# Substitutions in a minibinder for a HutD family protein

The target was a bacterial HutD family protein.

Target sequence: MISKAEIIKLPYSGQYKEKIYDISSPWNSSNWTWVKFLNEDLTEWCGEFRGSPRAVVVSEKHNDVLVLTSDYLYQLDCLSEELTDYESHDQYRDLAVTPLGDIILADYYHIEVKGSTLEDKKLLESPIEMDMIKFHGWSNNKLLITCDEFLNYDNHVELELDGVTLEINIKEIM

Starting binder sequence: MKKEEFYEIMIEKLKEYVEERKEYYLKDGRTLTSSEAFELARDFFKENAKEFKKYVKNLKEAIKLIHLMVALVFLIIENN

Folding the sequences together gives this model.
Amino acid sequence: MISKAEIIKLPYSGQYKEKIYDISSPWNSSNWTWVKFLNEDLTEWCGEFRGSPRAVVVSEKHNDVLVLTSDYLYQLDCLSEELTDYESHDQYRDLAVTPLGDIILADYYHIEVKGSTLEDKKLLESPIEMDMIKFHGWSNNKLLITCDEFLNYDNHVELELDGVTLEINIKEIM
Amino acid sequence: MKKEEFYEIMIEKLKEYVEERKEYYLKDGRTLTSSEAFELARDFFKENAKEFKKYVKNLKEAIKLIHLMVALVFLIIENN
């Protein structure tokens, strides 16, 4: 059962047991992402995914792994290690997992919460129109987010997403 | 300036923007990926934000326009 996941550099030959999660398409990039998985029994293995690396999260709530690359968003089952769903994209930039196990997904402009399936996403309201969204980790149960104000790119904004309520607010300055 | 005249100007500027950068993306026989085309269109839109503000009312319209520009980026690259 997968318990942790970490994007790594290309492993040397034979360093890990490997599994390839390729999607056949003429539009695939030539890039690959390597993810080291840690199982509950402390065994390690490596997954190989199409596209340049962006993010990976493990959701205890959904018992799945999401791997985000430049080409695809992949969903794996933690127990079977099998690919259970995927979607192509060109705009997703980041992933996070809340303290309660909810999966938060960002593209350039929007922040969404993933439900039980990849098709089940809920748009979160933001106090401003956003561009260049980036996640910076959790502090005091709040996800630190940076973005630019849309069409006002000199205005660099810090936001916080509450890990329990999922409300997004502008971070107070000073 | 009329909206059609503005779009003609922006299309020409987009062509120049892409031409200045395409060798980076196409070297060694590479093809432009969808993600790279989207980034080119987005960066162009951001660099011209003051001009686009006059004709684009909201984020939803802007996203639609950016996707149209992605299609134009592919056409510009292919027509070389």

All structures and binding effects described here were predicted by computation, and none was measured.

## Round 1

Changing binder Lys46 to Tyr and Lys53 to Met weakened predicted binding. Both helix 2 positions kept their packing, against target Tyr153 and Leu151 respectively, but the salt bridge from position 46 to target Asp148 disappeared. Either substitution could have been responsible. The starting design remained the parent, the best design so far.

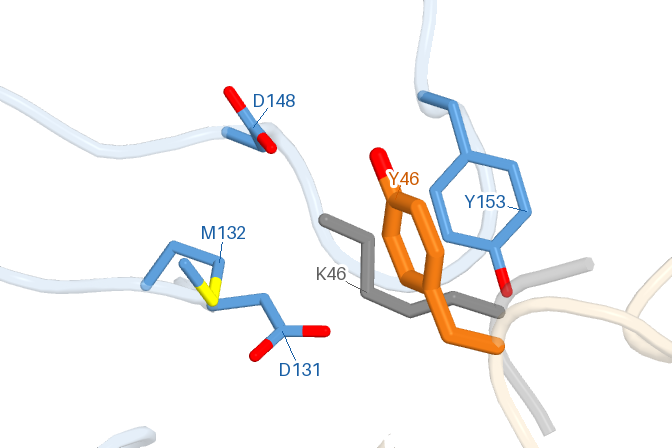
Lys46 to Tyr near target Asp148 and Tyr153, with the old side chain gray, the new one orange and target residues blue. The close-ups each come from a single predicted structure, whose polar contacts are dashed; only those that persist from model to model count as bonds in the text.

## Round 2

The binder with Phe45 to Ile and Ala49 to Tyr scored below the parent. Phe45 had rested against target Phe150 and Leu151, whereas the smaller isoleucine only grazed Leu151. Tyr49 added contacts, including a hydrogen bond to target Asp154, but these apparently could not offset the lost aromatic packing.

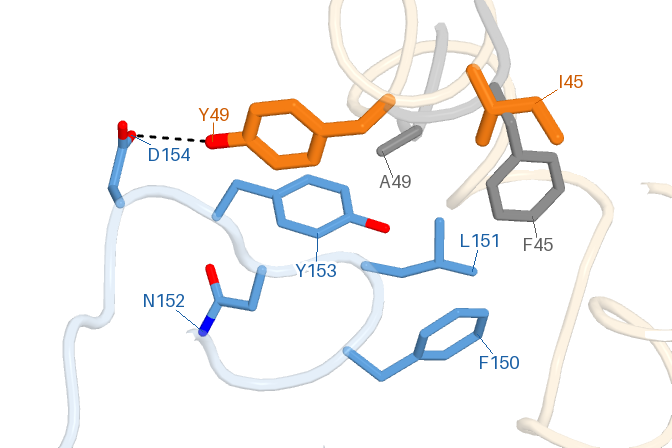
Phe45 to Ile and Ala49 to Tyr beside target Phe150 through Asp154.

## Round 3

Phe45 to Tyr and Lys53 to Glu produced a large predicted loss, and the binder could not be placed reliably. Both original residues had touched target Leu151, so an added hydroxyl or carboxylate may have suited that nonpolar patch poorly.

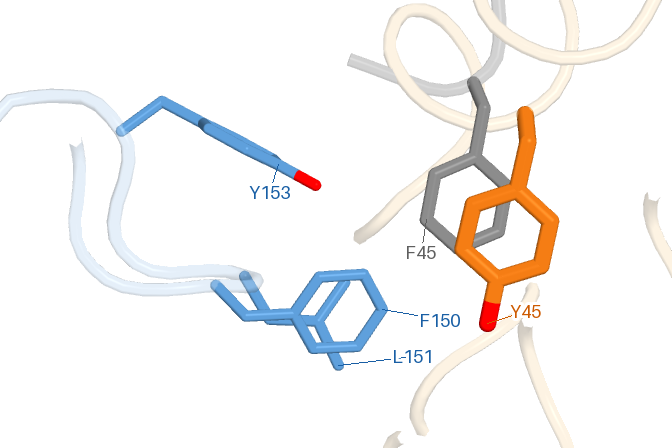
Phe45 to Tyr near target Phe150, Leu151 and Tyr153.

## Round 4

Together, Phe38 to Leu, Arg42 to Lys, Lys46 to Gln and Ile63 to Ala were expected to hurt binding greatly, and no dependable complex emerged. In the parent, these residues had covered target Tyr108, Tyr109 and Tyr153 and formed salt bridges to target Asp131 and Asp148. Smaller side chains plausibly gave up too much of that network.

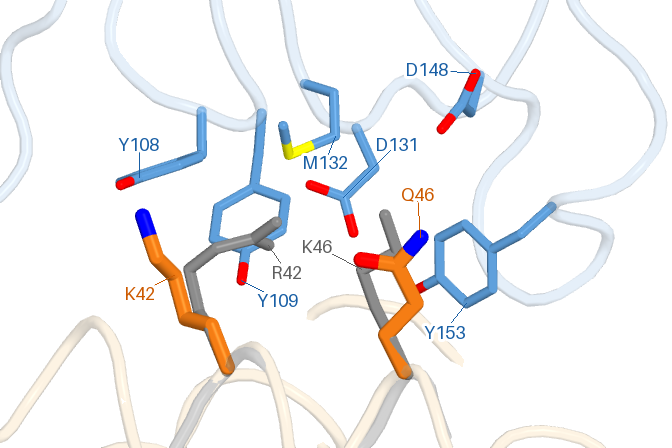
Arg42 to Lys and Lys46 to Gln, overlaid on the parent's pose near target Tyr108, Asp131, Asp148 and Tyr153.

## Round 5

Lys46 to Glu alone gave a predicted gain and was carried forward. Glu46 still lay against target Tyr153 but lacked the salt bridge to Asp148, which was evidently dispensable. Binder Phe38 gained packing with target Tyr109, while binder Arg42 lost its hydrogen bond to that tyrosine and reached target Met132. This repacking may have helped, though the contacts offered no clear explanation.

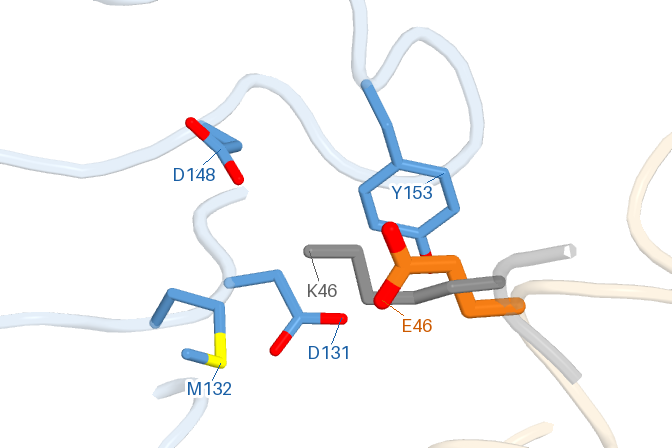
Lys46 to Glu near target Met132, Asp148 and Tyr153.

## Round 6

With Glu23 to Lys and Leu59 to Pro, predicted binding was stronger, and both entered the parent. Binder position 23, in helix 1, made no lasting target contact in either form. Pro59 retained the leucine's packing against target Tyr109 and Phe150 and added Glu129. Proline often suits the beginning of a helix and may have steadied helix 3, although its effect was not isolated. Elsewhere, binder Ser34 gained a backbone hydrogen bond with target Trp27, while binder Phe45 lost its packing with target Phe150.

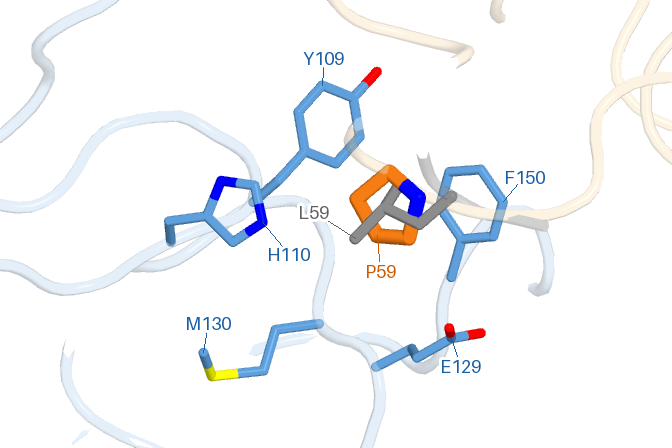
Leu59 to Pro near target Tyr109, Glu129 and Phe150.

## Round 7

The combination of Leu32 to Met, Phe38 to Lys, Lys53 to Pro and Lys57 to Ala scored far below the parent and left the binder's placement uncertain. Its loop positions 32 and 57 had scarcely met the target. Likelier causes were removing the Phe38 ring from target Asp90, Gln91 and Tyr108, or disrupting helix 2 with proline.

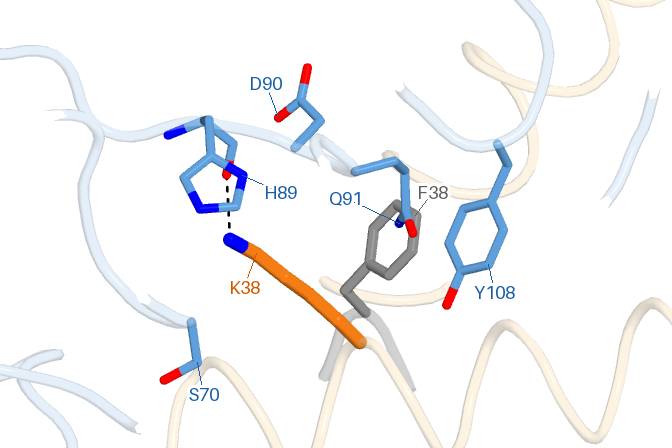
Phe38 to Lys near target Asp90, Gln91 and Tyr108.

## Round 8

Thr33 to Trp, Arg42 to Val, Ala49 to Leu and Ile63 to Tyr made predicted binding much weaker, with no trustworthy binding geometry. Valine could not reproduce the arginine's salt bridge to target Asp131 or its hydrogen bonds to Tyr109 and Tyr153. The other substitutions added bulk at existing contacts and may have crowded them.

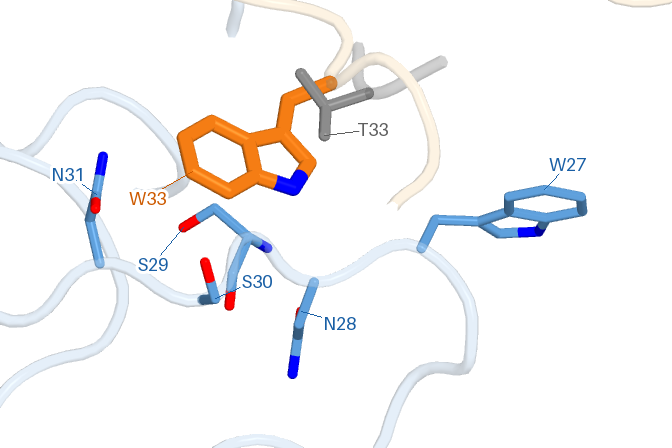
Thr33 to Trp beside target Trp27 through Asn31.

## Round 9

Ala49 to Val and Val56 to Ile brought a large predicted loss. Val49 touched target Leu151 as well as Tyr153, binder position 56 stayed peripheral, and binder Ala62 lost its packing with target Tyr109. Valine branches close to the backbone and favors helices less than alanine, which may have mattered more than these modest contact changes.

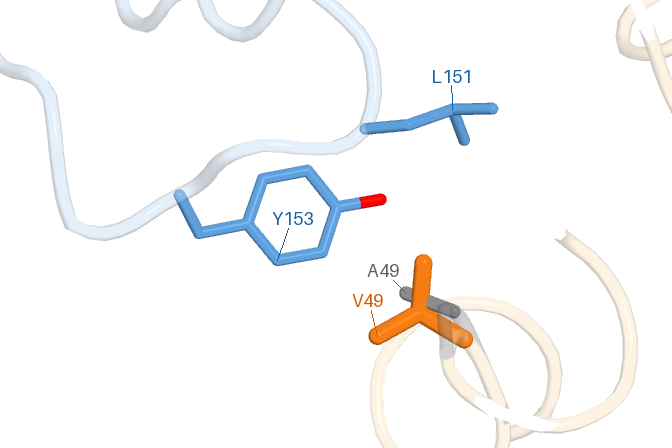
Ala49 to Val near target Leu151 and Tyr153.

## Round 10

Changing Glu46 to His and Ala49 to Glu was expected to hurt severely. Both positions still met target Tyr153, but binder Ser34 lost its hydrogen bond to target Trp27, and binder Ala62 its packing with target Tyr109. A larger, charged residue at position 49 may have unsettled the fit, though His46 could also have contributed.

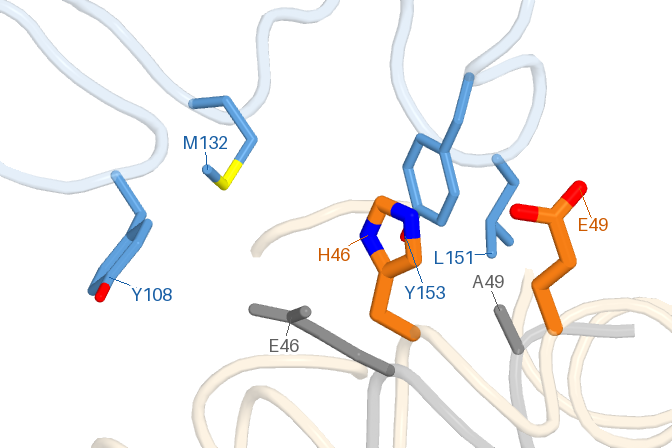
Glu46 to His and Ala49 to Glu near target Met132, Leu151 and Tyr153.

## Round 11

A variant carrying Thr33 to Trp, Phe38 to Lys, Phe52 to Tyr and Lys53 to Trp scored far below the parent and could not be positioned with confidence. As in round 7, a charged chain replaced the ring beside target Tyr108, a plausible cause that the accompanying substitutions left unproven.

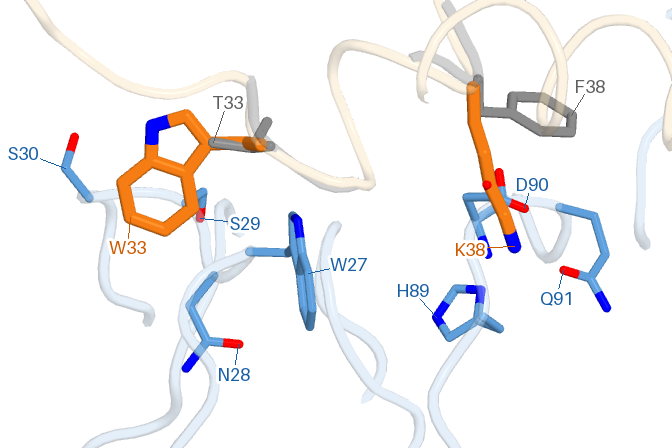
Thr33 to Trp and Phe38 to Lys, overlaid on the parent's pose near target Trp27, Ser29, Asp90 and Gln91.

## Round 12

After Phe38 to Met, Arg42 to Met, Glu46 to Ala and Lys57 to Arg, predicted binding was far weaker. Met38 no longer reached target Tyr108. Met42 touched that tyrosine but lacked the arginine's polar bonds to target Tyr109, Asp131 and Tyr153. Binder positions 46 and 57 kept their partners, making the methionines the likelier cause. The round 6 design remained the parent.

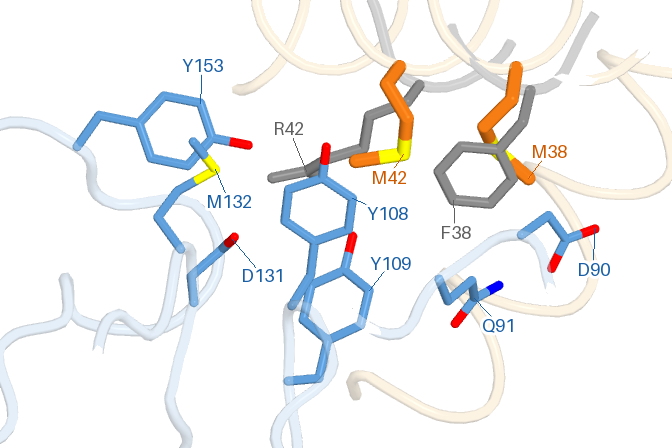
Phe38 to Met and Arg42 to Met near target Gln91, Tyr108, Tyr109 and Asp131.

## Round 13

Arg42 to His, Glu46 to Lys, Lys50 to Glu and Ile66 to His together scored above the parent, and all were kept. His42 gave up the arginine's salt bridge and tyrosine hydrogen bonds, but nestled among target Tyr108, Tyr109 and Met132 and hydrogen-bonded to Asp131. His66 preserved the isoleucine's packing with target Tyr109 and added a hydrogen bond to it. Histidine's polar ring may have suited this mixed aromatic and polar surface.

The restored Lys46 touched target Met132 and Tyr153, while binder position 50 still had no steady partner. Binder Ser35 regained a hydrogen bond to target Arg54, and binder Glu39 a salt bridge to target Arg93, as contacts with target Trp27 and Asn28 were lost. No single substitution could be credited.

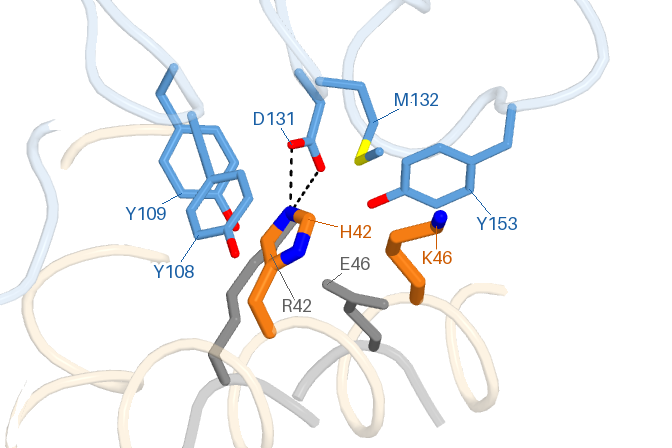
Arg42 to His and Glu46 to Lys near target Tyr108, Asp131, Met132 and Tyr153.

## Round 14

Phe45 to Pro alone caused a large predicted loss. The phenylalanine had covered target Phe150 and Leu151, but proline only brushed Leu151. The binder shifted, and its Pro59 lost packing with target Tyr109 and Phe150. Proline probably both removed a hydrophobic anchor and distorted helix 2.

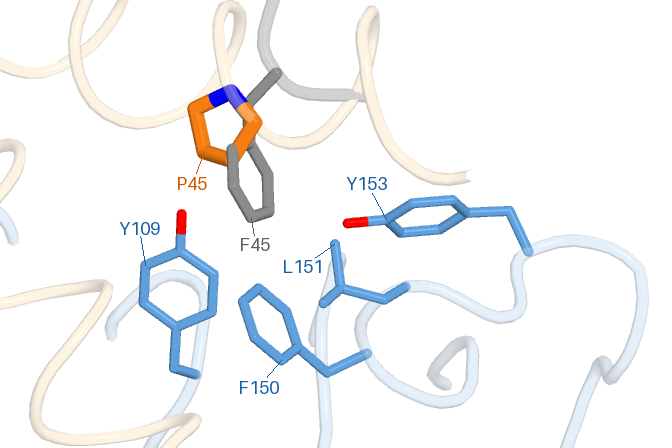
Phe45 to Pro near target Tyr109, Phe150 and Leu151.

## Round 15

Ala49 to Glu and Ala62 to Thr left predicted binding much weaker, and neither was kept. Glu49 reached target Leu151 in addition to Tyr153, and Thr62 still met target Tyr109 and Phe150. However, the polar bonds to target Arg54 and Arg93 vanished, suggesting that added bulk disturbed the fit farther along the interface.

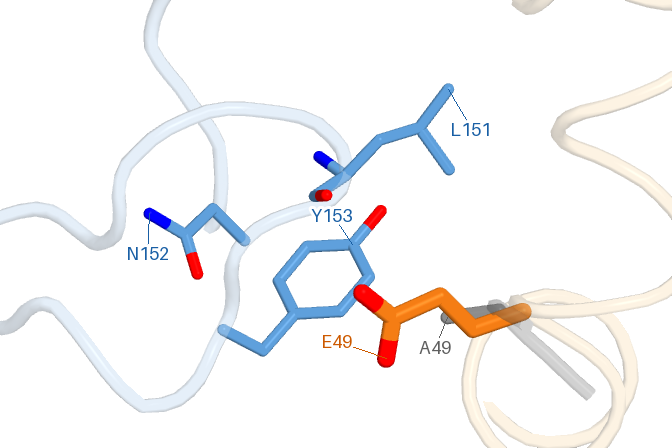
Ala49 to Glu near target Leu151, Asn152 and Tyr153.

## The final design

The round 13 design was the best overall, with predicted binding far stronger than at the start. It carried Glu23 to Lys, Arg42 to His, Lys50 to Glu, Leu59 to Pro and Ile66 to His, position 46 having returned to lysine.

Final binder sequence: MKKEEFYEIMIEKLKEYVEERKKYYLKDGRTLTSSEAFELAHDFFKENAEEFKKYVKNPKEAIKLHHLMVALVFLIIENN

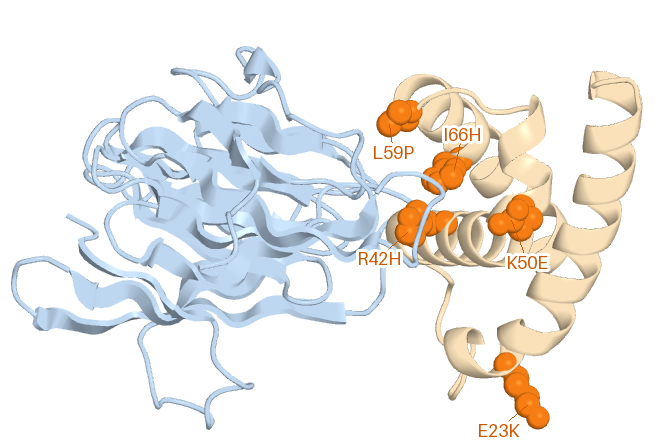
The final complex, with the target pale blue, the binder pale orange and side chains that differ from the start as orange spheres.

## What the target wanted from a binder

The predictions favored phenylalanine at binder position 38, against target Gln91 and Tyr108, and at 45, against target Phe150 and Leu151. Between them, position 42 fared best with a side chain that could both pack and bond to target Asp131, as histidine and arginine did. In helix 3, Pro59, Ala62, Ile63 and His66 surrounded target Tyr109. Binder Ser35 and Glu39 supplied polar partners for target Arg54 and Arg93, although neither was varied.

Binder position 46 accepted either charge beside target Tyr153. The predictions disfavored proline at 45 and every variant that replaced either phenylalanine, put a nonpolar residue at 42, enlarged Ala49 or Ala62, or replaced Lys53, though most of that evidence came from combined substitutions.